User: The target is a DUF7693 domain-containing protein from Pseudomonas.

Target sequence: MTIEPPALTARDVAQLLREAVFGRLAMSAAHEPPRDDRVLVTIEGWRLTLDWAGDEVGVCTECLGADGRRWQLAGGDRYGTDPVALLSTWEHGALGRLLKAL

Starting minibinder: SLDFDDPNLTIKENIEKVEEALRLGYNPKVIYFGGLRLLRRFSKKLEDEVVEFAKKRSKKAKSELEKNKVRIEAARFIIEALKELQ

Modelled complex:
């Protein structure tokens, strides 16, 4: 029997980021060197693309799950939810510190 | 798709996507970072200038709303810079 996994949501990606912020899951830089305007990170085999400019974490634009599920920021939707925007102020700051330490 | 640097589109068409997103009231953070990606393809120097503009003005921002006002200004700066590069 084959069961299709549920689609990956912005809230799922935000929770993954929170797990890294609280230290429950390790975050590491992807094998590619970070670029001035973006960082590619992994958390438990999940690959996340985050905008990064001016020492500020920006939008999370894509997440590729270890299980093959994919999330992308929806285009054209004025209410498109950035997973980083779902974080609290403290969590957002902690994420920025984690990214700087990579 | 909020891919403002679509390689299948001309620079003019990508600029028009950024302008339309601003007019329609899309999320300013998404527009700003997307516009930076587009600008970087043509001039890293101008991208750096926009980042400094936004960073300097955001130091006084006490809320996400105020930061988003700066991002809207920065996105307009990006559009102007791109039009000058055409």
């Amino acid at each position: 029997m084959t069961i299709e996994p549920p689609a990956l949501t912005a809230r799922d990606v935000a929770q993954l980021l929170r797990e890294a912020v609280f230290g429950r899951l390790a975050m590491s830089a992807a094998h590619e060197p970070p670029r001035d305007d973006r960082v590619l990170v992994t958390i438990e085999g999940w690959r996340l693309t985050l905008d990064w400019a001016g020492d500020e974490v920006g939008v999370c634009t894509e997440c590729l799950g270890a299980d093959g599920r994919r999330w992308q920021l929806a285009g054209g939707d004025r209410y498109g939810t950035d997973p980083v925007a779902l974080l609290s102020t403290w969590e957002h700051g902690a994420l920025g510190r984690l990214l700087k330490a990579l | 798709s909020l891919d403002f640097d679509d390689p299948n589109l001309t620079i003019k068409e990508n600029i028009e996507k950024v302008e339309e997103a601003l007019r329609l009231g899309y999320n300013p953070k998404v527009i700003y970072f997307g516009g930076l990606r587009l600008l970087r393809r043509f001039s890293k120097k101008l991208e750096d200038e926009v980042v400094e503009f936004a960073k300097k003005r955001s130091k006084k921002a006490k809320s996400e709303l105020e930061k988003n006002k700066v991002r809207i200004e920065a996105a307009r700066f990006i559009i102007e810079a791109l039009k000058e590069l055409q």

All structures and binding outcomes here are computed predictions, not laboratory measurements.

The first candidate combines S1N and K55Y. Binder S1 grazes target G75 and G76, and K55, in helix 3, forms a salt bridge with target D55. What happens?

Reply: Predicted affinity decreases, and the binder cannot be placed reliably. Losing the salt bridge may matter, but the two swaps cannot be separated. The starting design remains the parent sequence, the best so far and the basis for the next candidate.

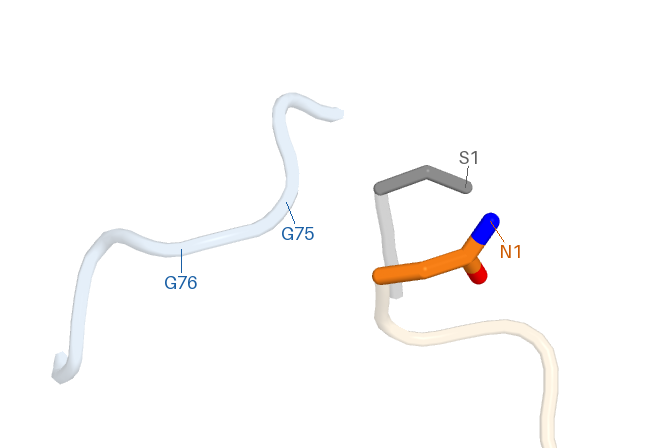
S1N near target G75 and G76, with the old side chain gray, the new one orange and target residues blue. Dashes in these pictures mark polar contacts in a single prediction; the text goes by what most predictions agree on, which may be fewer bonds.

User: Binder F33, in helix 2, rests against target D51, E56 and G58. What does F33M do?

Reply: The predicted effect is negative, with no dependable binding pose. Flexible methionine probably covers these target strands less well than a flat ring.

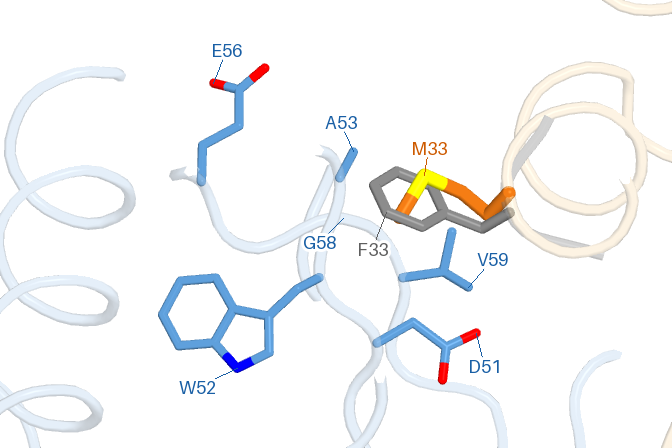
F33M with target D51, E56, G58 and V59.

User: Binder loop residue Y26 lies against target G76 and R78 and hydrogen-bonds to the G76 backbone. How about Y26H?

Reply: Predicted affinity increases, so Y26H enters the parent sequence. H26 makes no lasting target contact, and binder L2 loses touch with target G75, so the contacts do not explain the gain.

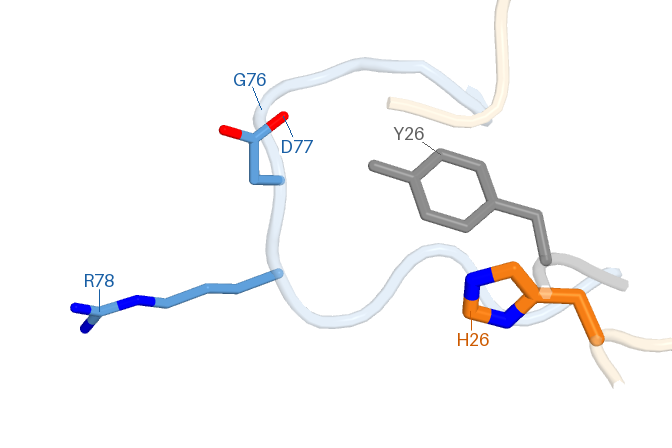
Y26H beside target G76, D77 and R78.

User: Next are V30Y in helix 2 and E47Y in helix 3. V30 only brushes target V59, while E47 sits near the similarly charged target D37.

Reply: Predicted affinity is higher, and both swaps are kept. Y30 fits against target V59, L73, G80 and D82, hydrogen-bonding to the G80 and D82 backbones and the D82 side chain. Y47 meets target D37 and bonds to the D36 backbone, while binder H26 now touches target R78. Added packing or relief of charge repulsion could be responsible.

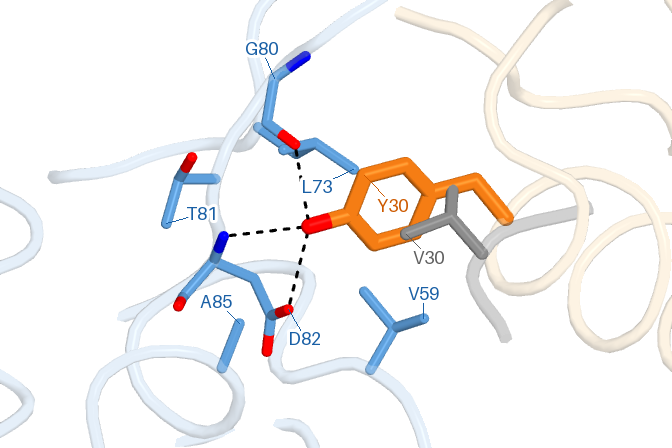
V30Y among target V59, L73, G80 and D82.

User: What about L36I with R71A? L36, in helix 2, grazes target A53, and R71, in helix 4, forms a salt bridge with target E56.

Reply: Predicted affinity is much lower. I36 still grazes A53, but A71 has no stable partner. Binder K29 also loses its bonds to target G58 and D82, and F33 parts from target V59. The R71 salt bridge may steady the wider interface, though L36I could share the blame.

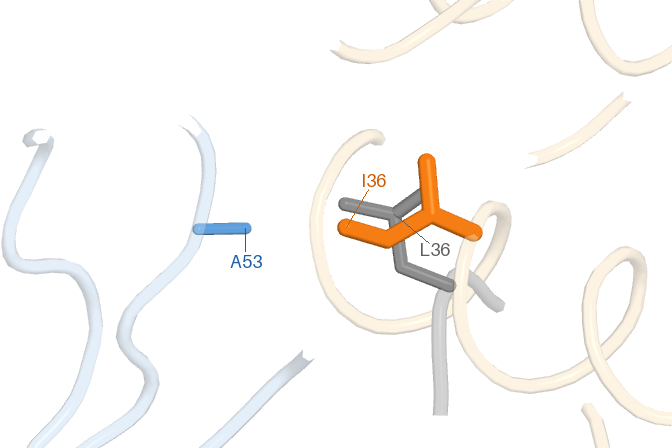
L36I next to target A53.

User: Binder K44, in helix 3, pairs with the opposite charge of target D36. How does K44D fare?

Reply: It has a negative predicted effect. D44 holds no steady contact, and other losses include the hydrogen bond from binder Y47 to target D36. The likely cause is that an attraction to this acidic loop gives way to repulsion.

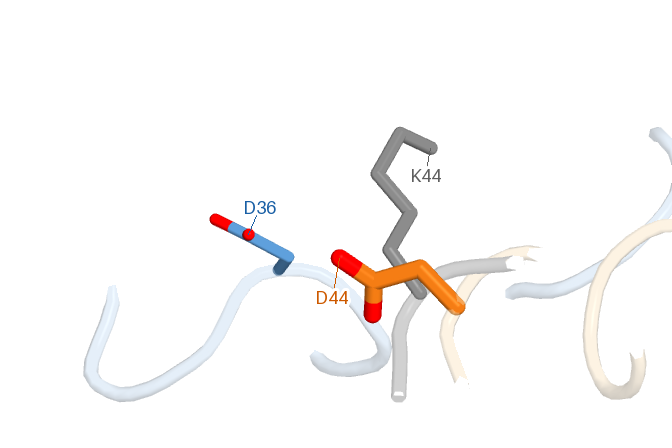
K44D near target D36.

User: Binder Y30 touches target V59, L73, G80 and D82, with hydrogen bonds to the last two. What if Y30V restores the valine?

Reply: Predicted affinity is about the same, and the parent sequence keeps Y30. V30 touches only target L73, so the tyrosine's hydrogen bonds seem to add little, perhaps because they replace bonds to water. This points to E47Y as the main source of the earlier gain.

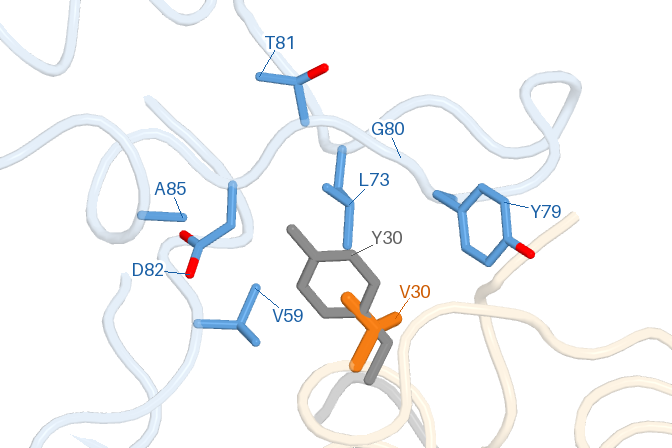
Y30V with target V59, L73, G80 and D82.

User: Another candidate pairs G25Q with F33Y. Loop residue G25 has no regular target contact, while F33 covers target D51, E56, G58 and V59.

Reply: The predicted effect is roughly neutral, and neither swap is kept. Q25 finds no partner, and Y33 retains the ring's contacts except E56. Binder K67 gains a salt bridge to target E56, while Y30 loses its bond to the target D82 side chain. These changes may offset one another.

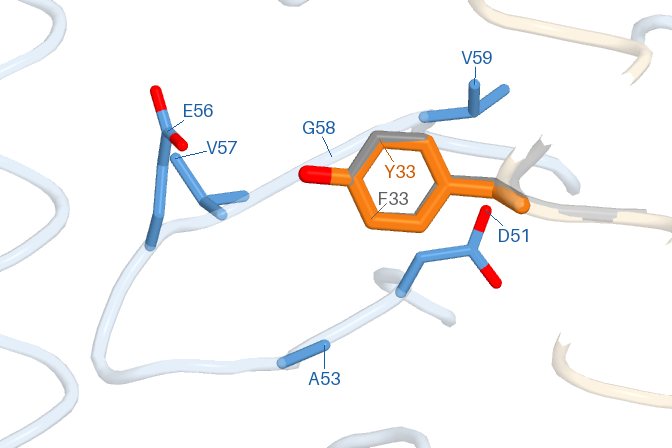
F33Y against target D51, E56, G58 and V59.

User: And F33K, replacing the ring on that same patch with a positive charge?

Reply: Predicted affinity decreases sharply, and no reliable pose emerges. Although target D51 and E56 are acidic, charge apparently cannot substitute for the ring's broad packing surface.

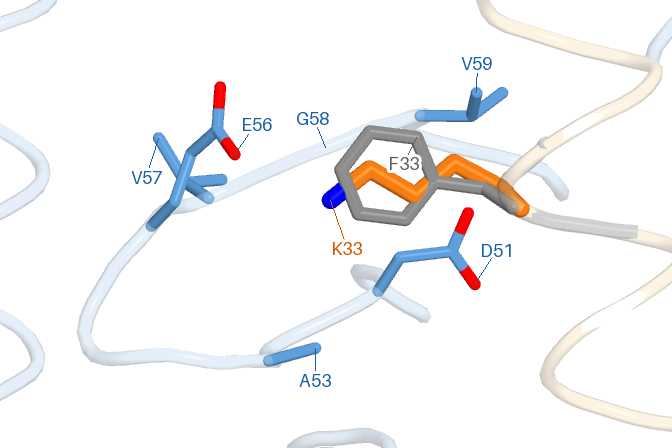
F33K overlaid on the parent sequence's pose, near target D51, E56, G58 and V59.

User: Suppose Y30V comes with Y47R. Y30 contacts target V59, L73, G80 and D82, while Y47 touches target D37 and bonds to the D36 backbone.

Reply: There is little change in predicted affinity, so the parent sequence stays. V30 skims target V59, and R47 touches target D37 while bonding to the D36 and W52 backbones. Among other shifts, binder R40 gains a salt bridge to target D37 and K29 loses its bridge to target D82. Since tyrosine and arginine both serve at binder position 47, removing the glutamate may be what counts.

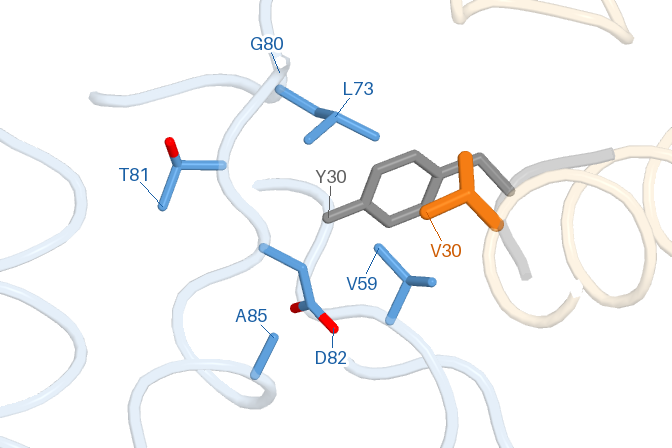
Y30V near target V59, L73, G80 and D82.

User: What does F33I do where the binder's ring meets target D51, E56, G58 and V59?

Reply: The predicted effect is strongly negative, leaving the binder's placement uncertain. Isoleucine is hydrophobic but branches near the backbone, so it probably cannot lie against the strands as the ring does.

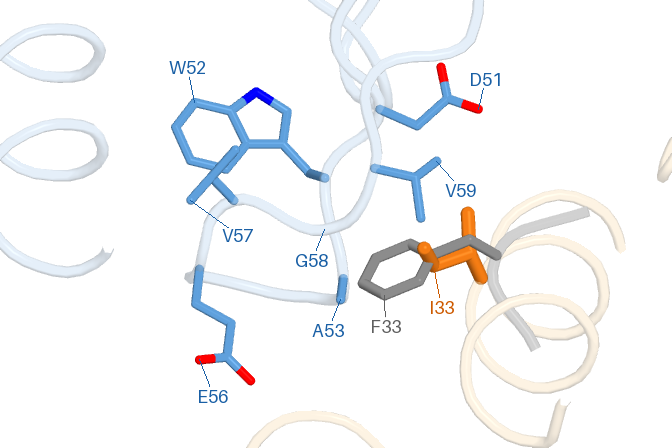
F33I with target D51, E56, G58 and V59.

User: Binder R40, in helix 2, lies along target D36 and D37, forming a salt bridge with D36. What about R40Y?

Reply: The predicted effect is positive, and R40Y joins the parent sequence. Y40 spans target R35, D36 and D37 and hydrogen-bonds to the D36 backbone. A neutral ring may suit a loop that carries positive R35 beside its acids.

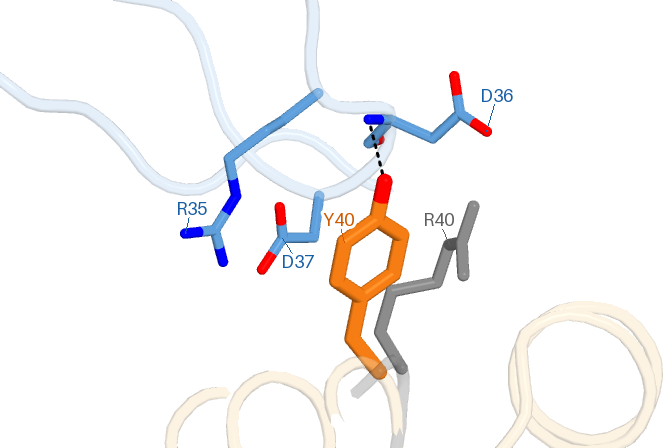
R40Y alongside target R35, D36 and D37.

User: Now take L2W with F33R. In the current parent sequence, loop residue L2 touches target L73 and G75, with a backbone hydrogen bond to G75. F33 still covers target D51, E56, G58 and V59.

Reply: Predicted affinity is far lower, with no trustworthy pose. The earlier swaps at binder position 33 make F33R the likelier cause, but the bulky tryptophan may contribute.

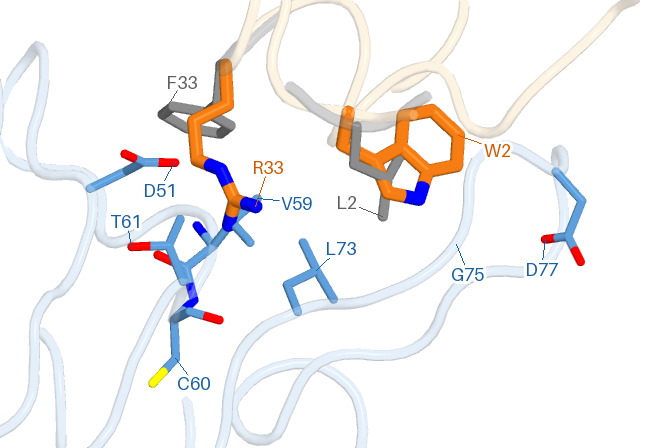
F33R and L2W overlaid on the parent sequence's pose, with target D51, V59, L73 and G75.

User: How about L2A with V70I? L2 has those contacts with target L73 and G75, and V70, in helix 4, has no steady target partner.

Reply: Predicted affinity increases, and both swaps carry forward. Neither A2 nor I70 consistently touches the target, so the contacts offer no explanation, and neither swap can be credited alone.

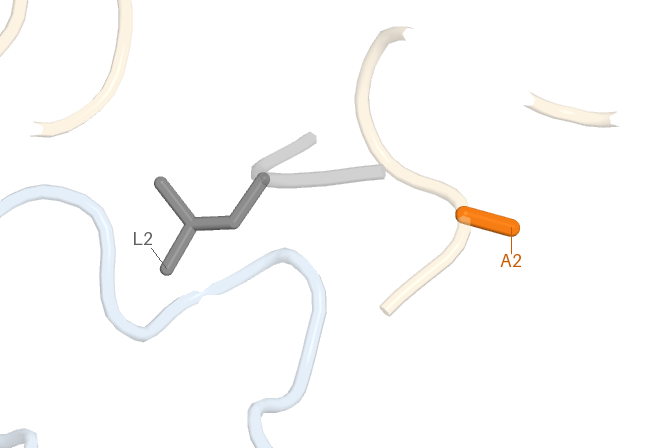
L2A with the old binder overlaid on the new pose and no target residue close enough to draw.

User: Binder Y40 spans target R35 to D37, now bonding to both the backbone and side chain of D36. What follows from Y40R?

Reply: Predicted affinity is lower, so Y40 stays. R40 recovers the D36 salt bridge but does not pack against R35. Binder Y30 also gains contact with target L73 and loses its bond to the D82 side chain. The reversal supports the idea that this loop prefers tyrosine's coverage to another charge pair.

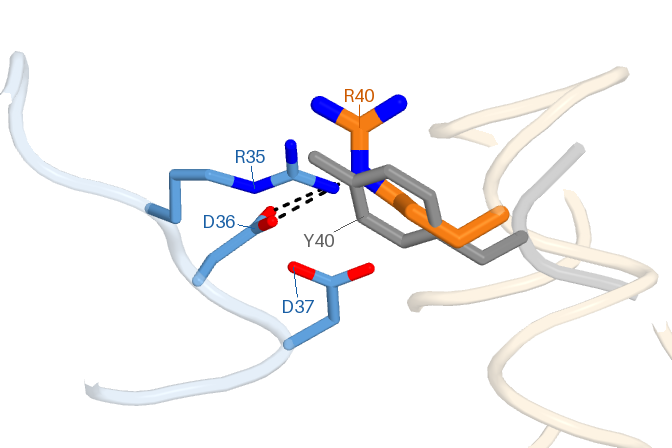
Y40R beside target R35, D36 and D37.

User: Next, D3E comes with Y32L. Loop residue D3 rests on target G75, and Y32, in helix 2, just reaches target E56.

Reply: Together they have a negative predicted effect. E3 keeps the G75 contact and adds a salt bridge to target R78, while L32 has no stable contact. Binder K29 leaves target V59 and D82 and bonds to target H92. That shift might outweigh the new bridge, though either swap could be behind it.

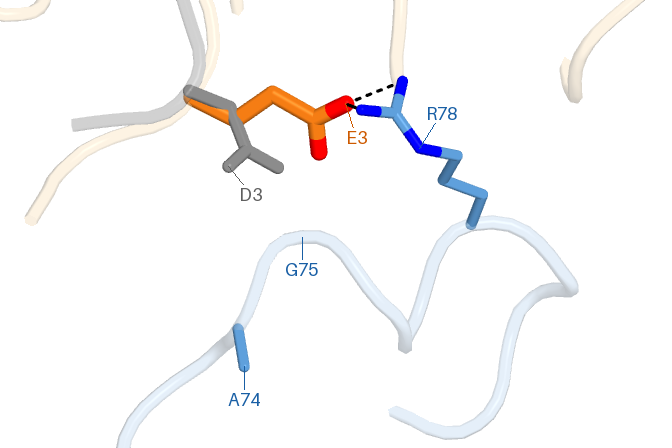
D3E near target A74, G75 and R78.

User: What about D3A with Y30Q? D3 touches target G75, while Y30 lies against target V59 and D82 and hydrogen-bonds to D82.

Reply: Predicted affinity decreases greatly, and the binder has no dependable placement. Valine was tolerated at binder position 30 earlier, so losing the ring alone is an unlikely explanation. Glutamine may be too polar there, or D3 may matter.

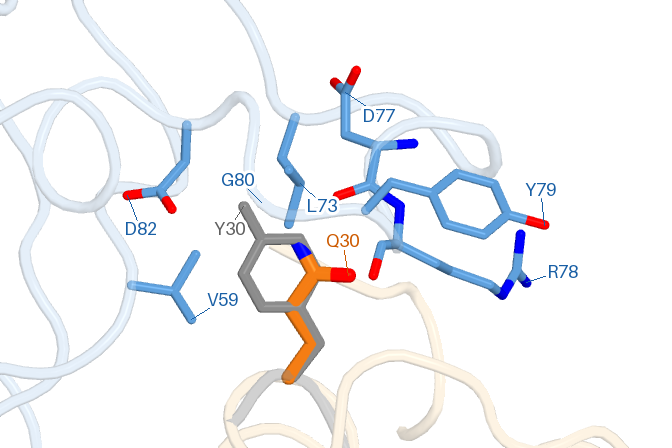
Y30Q overlaid on the parent sequence's pose, among target V59, L73, G80 and D82.

User: And F33Y by itself, where the ring covers target D51, E56, G58 and V59?

Reply: Predicted affinity is much lower, with no reliable pose to inspect. This swap was neutral alongside G25Q in an earlier parent sequence, so tolerance of the added hydroxyl seems to depend on the rest of the binder. The contacts do not reveal why.

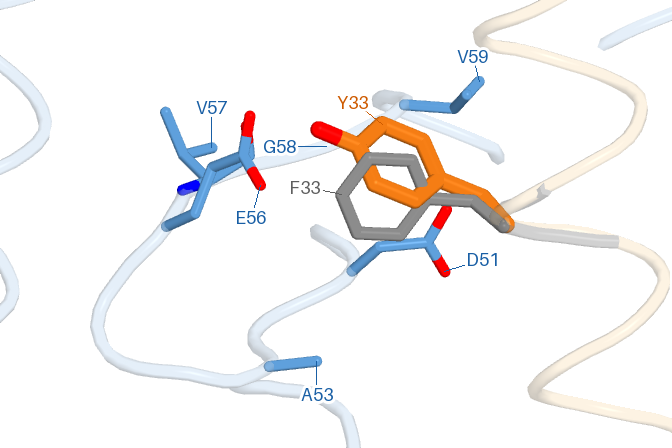
F33Y overlaid on the parent sequence's pose, against target D51, E56, G58 and V59.

User: Which design is best overall?

Reply: The one carrying L2A, Y26H, V30Y, R40Y, E47Y and V70I. Its predicted affinity is far higher than the starting design's, and its interface is modelled with confidence.

Final sequence: SADFDDPNLTIKENIEKVEEALRLGHNPKYIYFGGLRLLYRFSKKLYDEVVEFAKKRSKKAKSELEKNKIRIEAARFIIEALKELQ

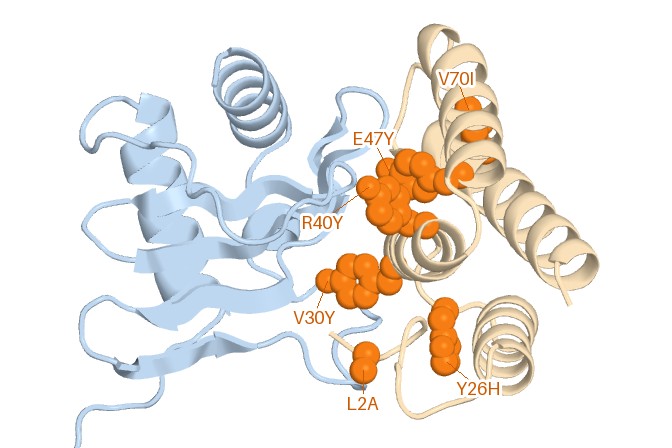
The final complex, with the target pale blue, the binder pale orange and side chains that differ from the start as orange spheres.

User: What does this target want from a binder?

Reply: The predictions favor phenylalanine at binder position 33, lying across target D51, E56, G58 and V59. Around it, positive binder residues meet target acids: K29 with D82, R37 with D51, K44 with D36, K55 with D55 and R71 with E56. Of these, only K44 is swapped alone, and K29 and R37 are never varied.

Facing the target's R35 to D37 loop, they favor tyrosine at binder position 40 and tyrosine or arginine at 47. Histidine is preferred to tyrosine at binder position 26, near target R78, and position 30 accepts tyrosine or valine near target V59 and L73. Binder A2 and I70 are supported only as a pair.

The predictions argue against acidic side chains at binder positions 44 and 47 and, less certainly, against glutamine at 30 or giving up K55 or R71. Above all, they disfavor replacing F33: methionine, isoleucine and lysine each lower predicted affinity, and even tyrosine is tolerated in only one setting.